Refining an antibody Fv against a MerR family regulator

The starting design is an antibody Fv modelled against a largely helical patch of a MerR family transcriptional regulator from Bacteroidota.

Target, possibly one domain of the protein: MSVSEKEETKKLFFTISEVSEMFELNASTLRFWEKEFELLKPSKNKKGNRTFTQKDIDYISKIVELVKQKGFTIQGAKEQLKKGGTGTQTLSNTAEVIAKLHSIKNKLIDLKDKI

Starting design: VH: QVQLTESGPGLVAPSQSLSITCTVSGFSLTDYFLHWVRQPPGKGLEWLVVIDSDGNTHYNSALKSRLSISKDNSKSQVFLKMNSLQTDDTAMYYCARFGLNSYWGQGTTLTVSS VL: DIELTQSPATLSVTPGDSVSLSCRASQSINQPLHWYQQKSHESPRLLIKYASALESGIPSRFSGSGSGTDFTLSINSVETEDFGMYFCQQSYSSPRTFGGGTKLEIK

Backbone model:
Amino acid sequence: MSVSEKEETKKLFFTISEVSEMFELNASTLRFWEKEFELLKPSKNKKGNRTFTQKDIDYISKIVELVKQKGFTIQGAKEQLKKGGTGTQTLSNTAEVIAKLHSIKNKLIDLKDKI
Amino acid sequence: QVQLTESGPGLVAPSQSLSITCTVSGFSLTDYFLHWVRQPPGKGLEWLVVIDSDGNTHYNSALKSRLSISKDNSKSQVFLKMNSLQTDDTAMYYCARFGLNSYWGQGTTLTVSS
Amino acid sequence: DIELTQSPATLSVTPGDSVSLSCRASQSINQPLHWYQQKSHESPRLLIKYASALESGIPSRFSGSGSGTDFTLSINSVETEDFGMYFCQQSYSSPRTFGGGTKLEIK
Repeated sequence: MSVSEKEETKKLFFTISEVSEMFELNASTLRFWEKEFELLKPSKNKKGNRTFTQKDIDYISKIVELVKQKGFTIQGAKEQLKKGGTGTQTLSNTAEVIAKLHSIKNKLIDLKDKI
Repeated sequence: QVQLTESGPGLVAPSQSLSITCTVSGFSLTDYFLHWVRQPPGKGLEWLVVIDSDGNTHYNSALKSRLSISKDNSKSQVFLKMNSLQTDDTAMYYCARFGLNSYWGQGTTLTVSS
Repeated sequence: DIELTQSPATLSVTPGDSVSLSCRASQSINQPLHWYQQKSHESPRLLIKYASALESGIPSRFSGSGSGTDFTLSINSVETEDFGMYFCQQSYSSPRTFGGGTKLEIK
């Protein structure tokens, strides 16, 4: 397999504006989460602008799921991410269960012949 | 529950202006971005503009000179204005909320015809 | 602007077939590539977000893969309700752009 075109994941850095676009989060929200979440520490380039890695993007996605989708407070999300030990295994299993319950609910709604 | 509803004039003469309103419910415009996207009949989707939760805007550069977006957070309304309409502006116009989830309105048809 | 090129323009298949739809970006965009389904006279419906994450309520026969410039939507065992248009969308860089679409139609 050619890997010359596959170096993008290691070399890709995202500006705060690009991350804002991806998640539809204001830059002010991202800066606030940077202060609140220990593992969200984007580096800064020579101009002083934040640069986000794929690891940062993945972490932000977890925060968004907890806070925006599941309704956790910031403090609750911080505790949930810590309970995953060195990772987020507990969170992943819980999210899978919730997703499965929603899938079952949607199937039951679809089985009704009226809306 | 999240709901978006577009309303607009339907039929407009060339060279005039379009004004369409997106009314939202189930969420606050102070928490989410709101987009406009259009679709000419039988064609693909074209992104037009976004207004973020703080009121900052970003426009499709090809249309920027003719587009304007604003909102009234207290009324849960987002407004799209497009000037100098031509027949190729005929399309379905959607408002949408993106991010982790995607919600679209039903769309409002604009026909530009003399 | 980032251009998204979808292929093929049309796929004619029989229910039960498995298919793959392609979306290629004009530059590398890593993960923020999304897939939508649009049936006649309806608004687009999100299927897959961030290349591979299945949206809540979407059947598991839909899956997405890819990164960088090449992305694929796969439908395992097409059902009659799956016929319609499929669009990709990128959210890596403003403006958000859409592919031209692939029409999935009954053979």

Numbering is sequential along each chain. H: and L: mark the antibody's heavy and light chains, and unprefixed residues are the target's. All structures and outcomes are predictions about the interface, untested by experiment.

In the starting pose, H:Phe33, H:His35 and H:Phe98 surround Glu24, which also forms a salt bridge with L:Arg96. H:Ser53 and H:Asp54 hydrogen-bond to Asn26, and L:Gln31 to Gln54. L:Pro32 and L:Tyr50 rest on Met22, L:Tyr92 on Phe14, and H:Leu100 on Val64. Each step alters the current lead, the best design so far, and is compared with it.

1. What happens with histidine in place of H:Asp31, isoleucine in place of H:Phe33 and aspartate in place of L:Asn30? H:Phe33 lies against Glu24, Leu25 and Asn26, while H:Asp31 grazes Lys68 and L:Asn30 grazes Phe14 and Gln54. The variant ranks lower, so the starting design stays. No reliable pose emerges. Losing the broad aromatic face may be the cost, but the three substitutions cannot be separated.

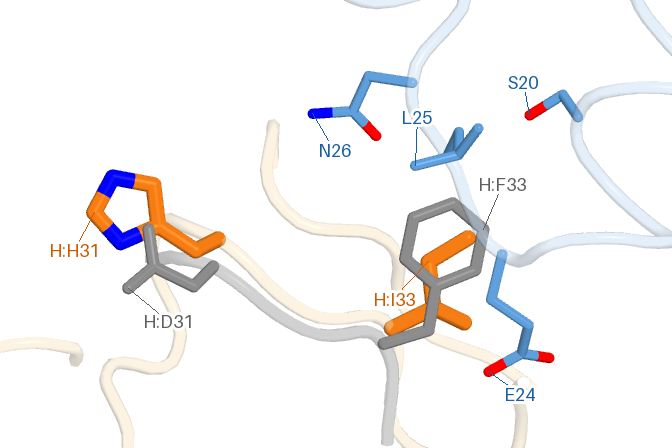
Isoleucine in place of H:Phe33 and histidine in place of H:Asp31, overlaid on the earlier pose, with old side chains gray, new ones orange and the target's Ser20, Glu24, Leu25 and Asn26 blue. Here and below, any dashes link polar atoms that lie close in one sampled model; the discussion ignores those that don't recur across predictions.

2. How does the design fare with phenylalanine in place of L:Pro32 and asparagine in place of L:Arg96? The proline rests on Met22, and the arginine pairs with Glu24 and hydrogen-bonds to the Glu21 backbone. This variant comes out ahead in the prediction and becomes the current lead. L:Phe32 reaches Met22, Phe23 and Ile57, while L:Asn96 makes no lasting contact. The pose shifts, bringing L:Tyr92 onto Met22, giving L:Ser94 a hydrogen bond to Glu21 and drawing H:Phe33 off Asn26. The ring plausibly covers hydrophobic surface beyond proline's reach, though either substitution could contribute.

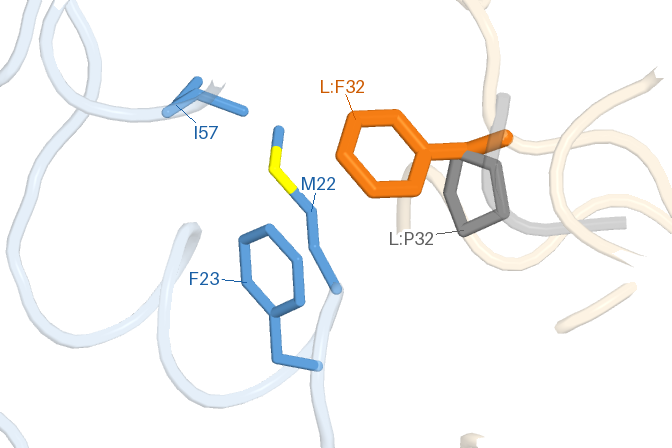
Phenylalanine in place of L:Pro32, with Met22, Phe23 and Ile57.

3. What follows from lysine in place of H:Leu100 and threonine in place of both L:Ser91 and L:Ser93? The leucine sits against Val64 and Lys68. Both serines brush Glu21, and L:Ser91 also brushes Met22. The calculation strongly disfavors the set, and it is dropped. There is no dependable pose to inspect, but a positive charge beside Lys68 and nonpolar Val64 is a reasonable suspect, as is crowding by the threonines.

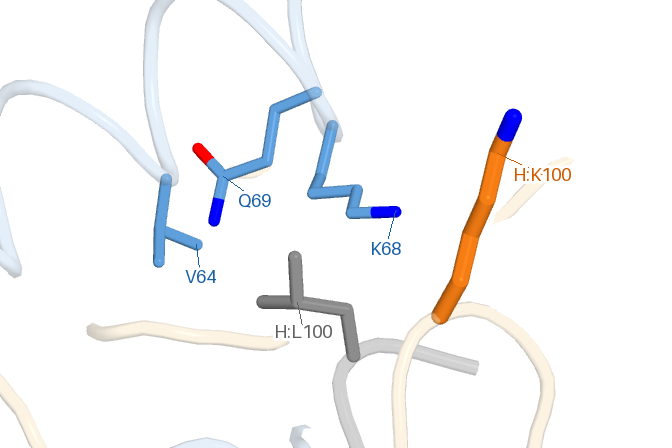
Lysine in place of H:Leu100, with Val64, Lys68 and Gln69.

4. Where does a variant rank with aspartate in place of H:Ser53 and tryptophan in place of L:Tyr92? The serine hydrogen-bonds to Asn26, and the tyrosine covers Phe14 and Met22. It ranks far lower, leaving the current lead unchanged. Its placement is too uncertain to reveal a cause. Aspartate may disturb the small polar contact, or tryptophan may be too large for the tyrosine's space.

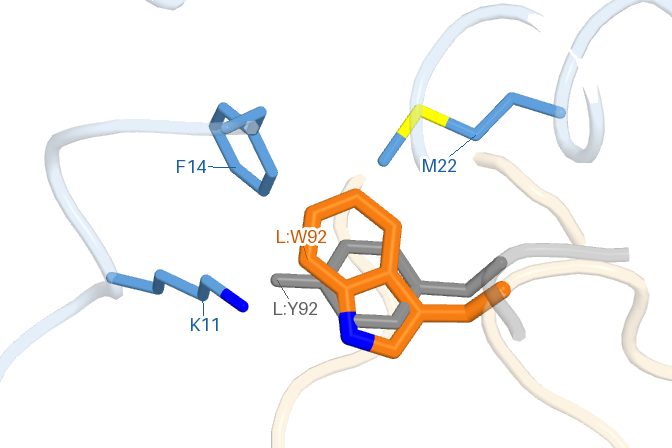
Tryptophan in place of L:Tyr92, overlaid on the earlier pose, with Lys11, Phe14 and Met22.

5. What is the effect of tryptophan in place of L:Phe32 and aspartate in place of L:Lys49? The phenylalanine lies on Met22, Phe23 and Ile57, while the lysine, a framework residue, just reaches Gln69. The pair comes out far behind in the prediction and is set aside. No trustworthy pose results. The larger ring may overfill the hydrophobic patch, although the charge reversal could matter as much.

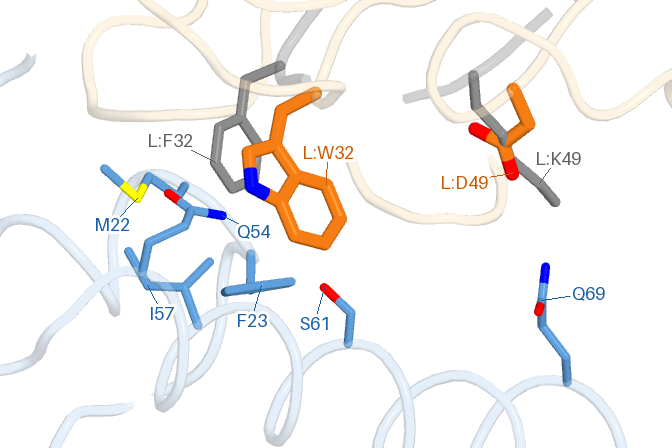
Tryptophan in place of L:Phe32 and aspartate in place of L:Lys49, overlaid on the earlier pose, with Met22, Phe23, Ile57 and Gln69.

6. What about tyrosine in place of H:His58 and tryptophan in place of L:Lys49? The old residues make only glancing contact, with Glu21 and Gln69 respectively. This combination is heavily disfavored by the calculation, and the current lead stands. The variant cannot be placed reliably, and the faint original contacts do not explain so large a fall.

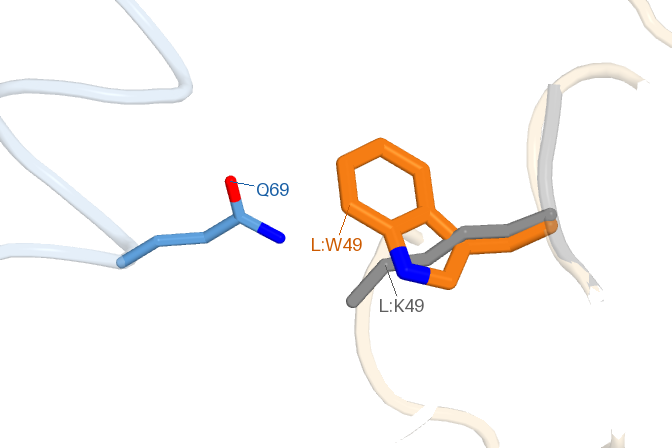
Tryptophan in place of L:Lys49, overlaid on the earlier pose, with Gln69.

7. What does arginine in place of H:Ser53 do on its own? The serine makes a hydrogen bond to Asn26. Arginine ranks lower, so serine is kept. The long side chain bonds instead to Ser20 and the Leu25 backbone, and the pose moves: H:Phe33 trades Ser20 for Glu21, and H:His35 loses its packing against Glu24. Making room for arginine seems to cost more at neighboring positions than its new bonds repay.

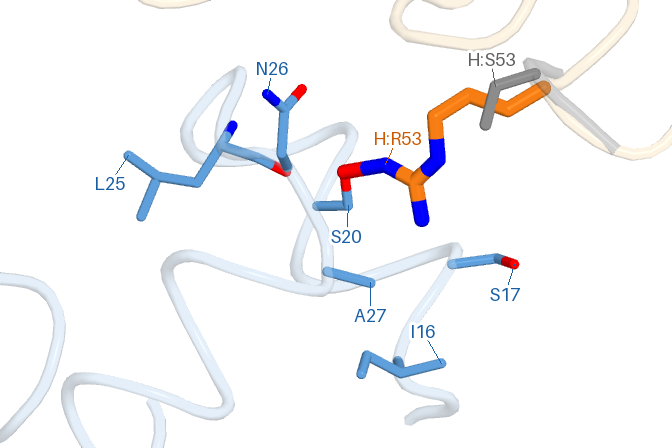
Arginine in place of H:Ser53, with the old binder overlaid on the new pose beside Ser20, Leu25 and Asn26.

8. How does phenylalanine in place of H:Leu100 compare? The leucine, in the third heavy-chain loop, contacts Val64 and Lys68. The calculation favors the substitution, which joins the current lead. The ring keeps both contacts and extends to Gln69. A larger nonpolar face probably covers more of the valine and the carbon stretches of the lysine and glutamine. With nothing else changed, the gain belongs to this substitution.

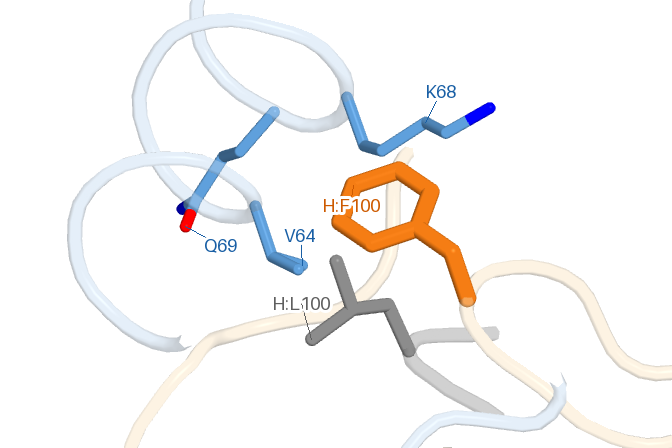
Phenylalanine in place of H:Leu100, with Val64, Lys68 and Gln69.

9. What comes of leucine in place of H:Phe98? This ring, in the same loop, leans on Glu24. The two designs come out about level, and phenylalanine stays. Leucine only skims Glu24, which suggests that close packing from this position adds little.

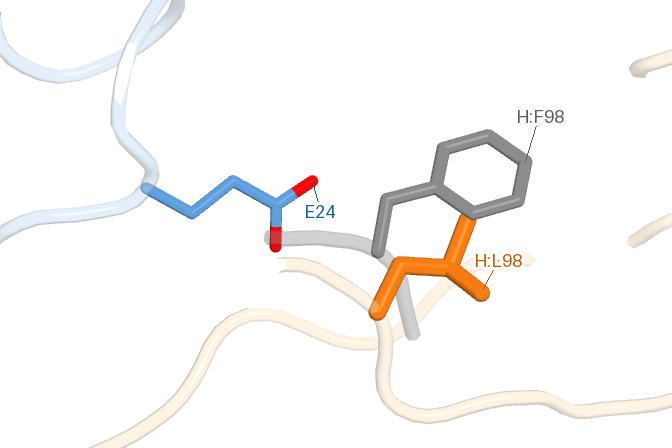
Leucine in place of H:Phe98, with Glu24.

10. What happens with isoleucine in place of H:Ser53, glycine in place of L:Ser28 and valine in place of L:Ser91? In the current lead, H:Ser53 hydrogen-bonds to Asn26, the L:Ser28 backbone to Glu8, and L:Ser91 to the Met22 backbone. The variant ranks far lower and is discarded. It has no credible pose, so the cause is uncertain. Isoleucine and valine put branched, nonpolar bulk where hydroxyls sat, and glycine may loosen its loop.

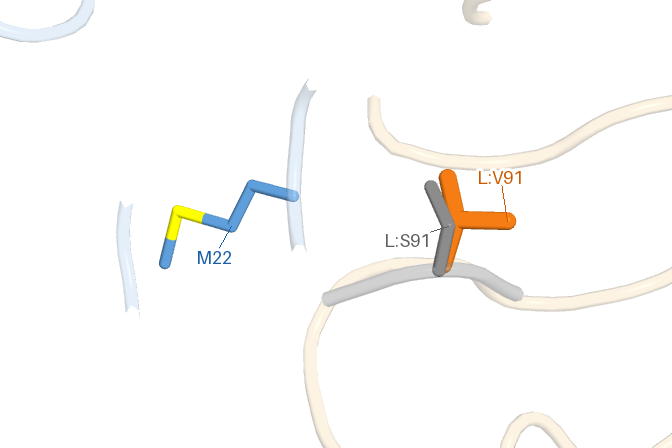
Valine in place of L:Ser91, overlaid on the earlier pose, with Met22.

11. How does the design respond to serine in place of L:Tyr92, glycine in place of L:Ser93 and methionine in place of L:Ser94? The tyrosine covers Phe14 and Met22, L:Ser93 grazes Glu21, and L:Ser94 bonds to Glu21 through both backbone and side chain. The result comes out behind in the prediction and is not carried forward. L:Ser92 merely brushes Glu18 and Met22, L:Gly93 still grazes Glu21, and L:Met94 rests on Glu21 without the hydrogen bonds. Packing is also lost between H:Phe33 and Ser20, H:Phe98 and Glu24, and L:Tyr50 and Phe23. Giving up aromatic cover and polar anchoring together probably loosens the wider interface.

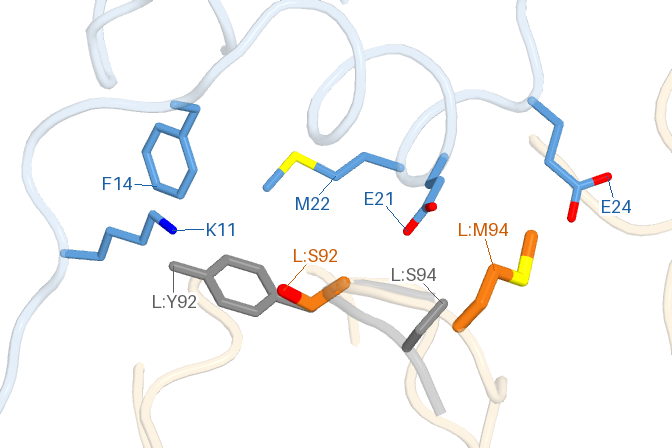
Serine in place of L:Tyr92 and methionine in place of L:Ser94, with Phe14, Glu21 and Met22.

12. Where does arginine in place of L:Asn96, a return to the starting residue, leave the design? The asparagine makes only marginal contact with Glu21. The reversal is disfavored by the calculation, so asparagine remains. Arginine lies against Glu24 and restores the salt bridge, and the H:Thr30 backbone gains a bond to Asn26. However, H:Phe98 loses its packing against Glu24, L:Tyr50 comes off Phe23, and L:Ser91 loses its bond to the Met22 backbone. The long side chain appears to compromise the surrounding fit, suggesting that its removal contributes to the gain in step 2.

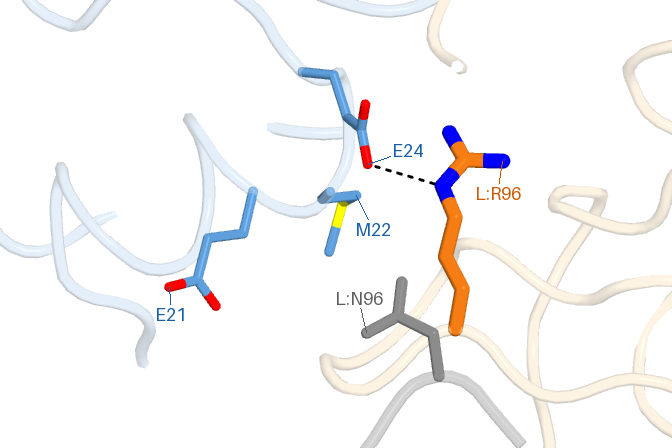
Arginine in place of L:Asn96, with Glu21, Met22 and Glu24.

13. What results from tyrosine in place of L:Phe32, tryptophan in place of L:Tyr50 and arginine in place of L:Tyr92? L:Phe32 contacts Met22, Phe23 and Ile57, L:Tyr50 meets Phe23, and L:Tyr92 covers Phe14 and Met22. The prediction puts this variant far behind, and the current lead holds. No convincing pose is found. Adding a hydroxyl, bulk and a charge around one hydrophobic patch may spoil its packing, though no single substitution can be blamed.

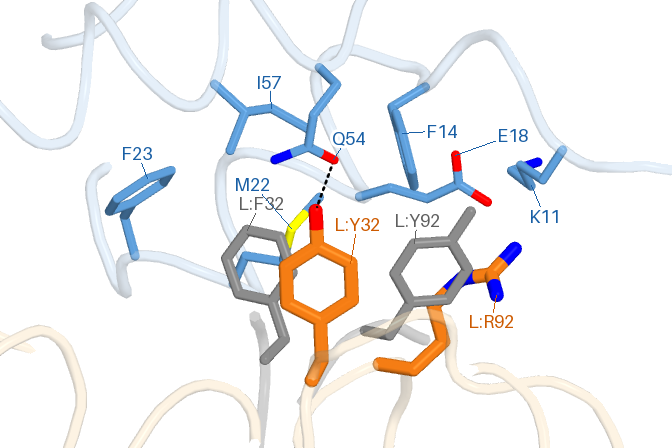
Tyrosine in place of L:Phe32 and arginine in place of L:Tyr92, overlaid on the earlier pose, with Phe14, Met22, Phe23 and Ile57.

14. What follows from arginine in place of H:Asp52, phenylalanine in place of L:Gln31 and serine in place of L:Ala53? The aspartate has no persistent target contact, the glutamine now hydrogen-bonds to Ser61, and the alanine grazes Gln69. The variant ranks higher and becomes the current lead. H:Arg52 forms a salt bridge with Glu21, L:Phe31 settles on Phe23, Ile57 and Ser61, and L:Ser53 still only grazes Gln69. Better charge matching and wider hydrophobic cover are both plausible reasons, but their shares are unknown.

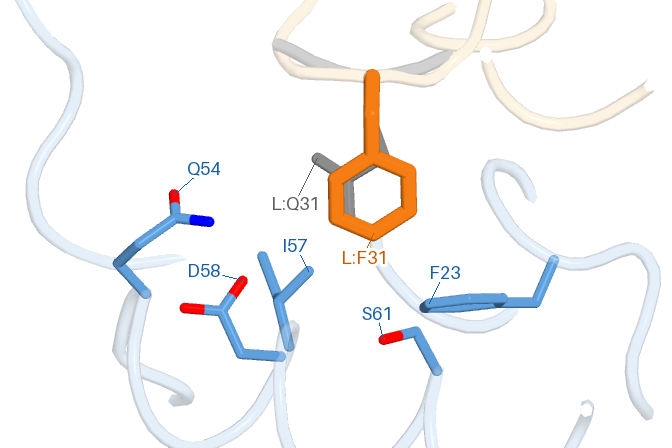
Phenylalanine in place of L:Gln31, with the old binder overlaid on the new pose beside Phe23, Ile57 and Ser61.

15. How do arginine in place of H:His58 and leucine in place of H:Phe98 fare together? The histidine now has no consistent contact, and the phenylalanine leans on Glu24. The calculation finds a near tie, and neither is adopted. H:Arg58 brushes Ser17 and Glu21, H:Leu98 skims Glu24, and H:Arg52 gains a hydrogen bond to Ser20. Since leucine alone makes little difference in step 9, the extra arginine probably adds little too.

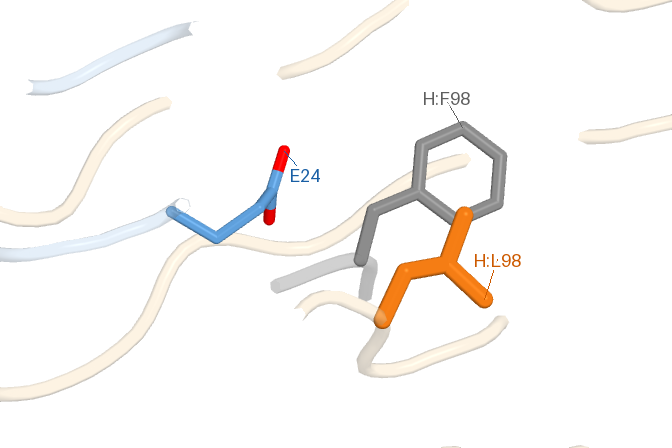
Leucine in place of H:Phe98, shown beside Glu24.

The best design overall comes from step 14 and ranks far higher than the start, with a confidently predicted interface. Its substituted residues are H:Arg52, H:Phe100, L:Phe31, L:Phe32, L:Ser53 and L:Asn96.

Final design: VH: QVQLTESGPGLVAPSQSLSITCTVSGFSLTDYFLHWVRQPPGKGLEWLVVIRSDGNTHYNSALKSRLSISKDNSKSQVFLKMNSLQTDDTAMYYCARFGFNSYWGQGTTLTVSS VL: DIELTQSPATLSVTPGDSVSLSCRASQSINFFLHWYQQKSHESPRLLIKYASSLESGIPSRFSGSGSGTDFTLSINSVETEDFGMYFCQQSYSSPNTFGGGTKLEIK

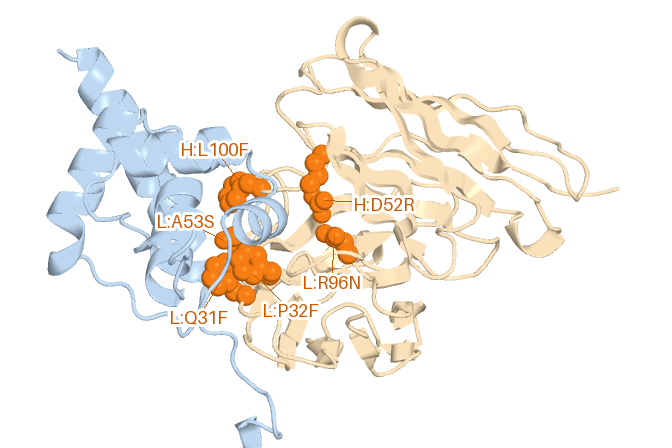
The whole final complex, with the target pale blue, the binder pale orange and side chains that differ from the start as orange spheres.

Against this target, the predictions favor aromatic cover on two surfaces. L:Phe31, L:Phe32, L:Tyr50 and L:Tyr92 share the hydrophobic patch formed by Phe14, Met22, Phe23 and Ile57. H:Phe100 spans Val64, Lys68 and Gln69, where phenylalanine outranks leucine in a direct comparison.

Around these rings, they favor polar groups that fit without displacing their neighbors. Small serines at H:53, L:91 and L:94 bond to Asn26, the Met22 backbone and Glu21, while L:Asn30 bonds to Gln54 and H:Arg52 supplies a positive partner for Glu21. Glu24 is held by H:His35 and H:Phe33, with either phenylalanine or leucine acceptable at H:98.

The predictions disfavor arginine at H:53 or L:96, where new polar bonds come with lost packing elsewhere. They also disfavor combinations that enlarge the light-chain rings, remove the ring at H:33 or L:92, put lysine at H:100, or replace L:Ser91 or L:Lys49, although none of those substitutions is tested alone.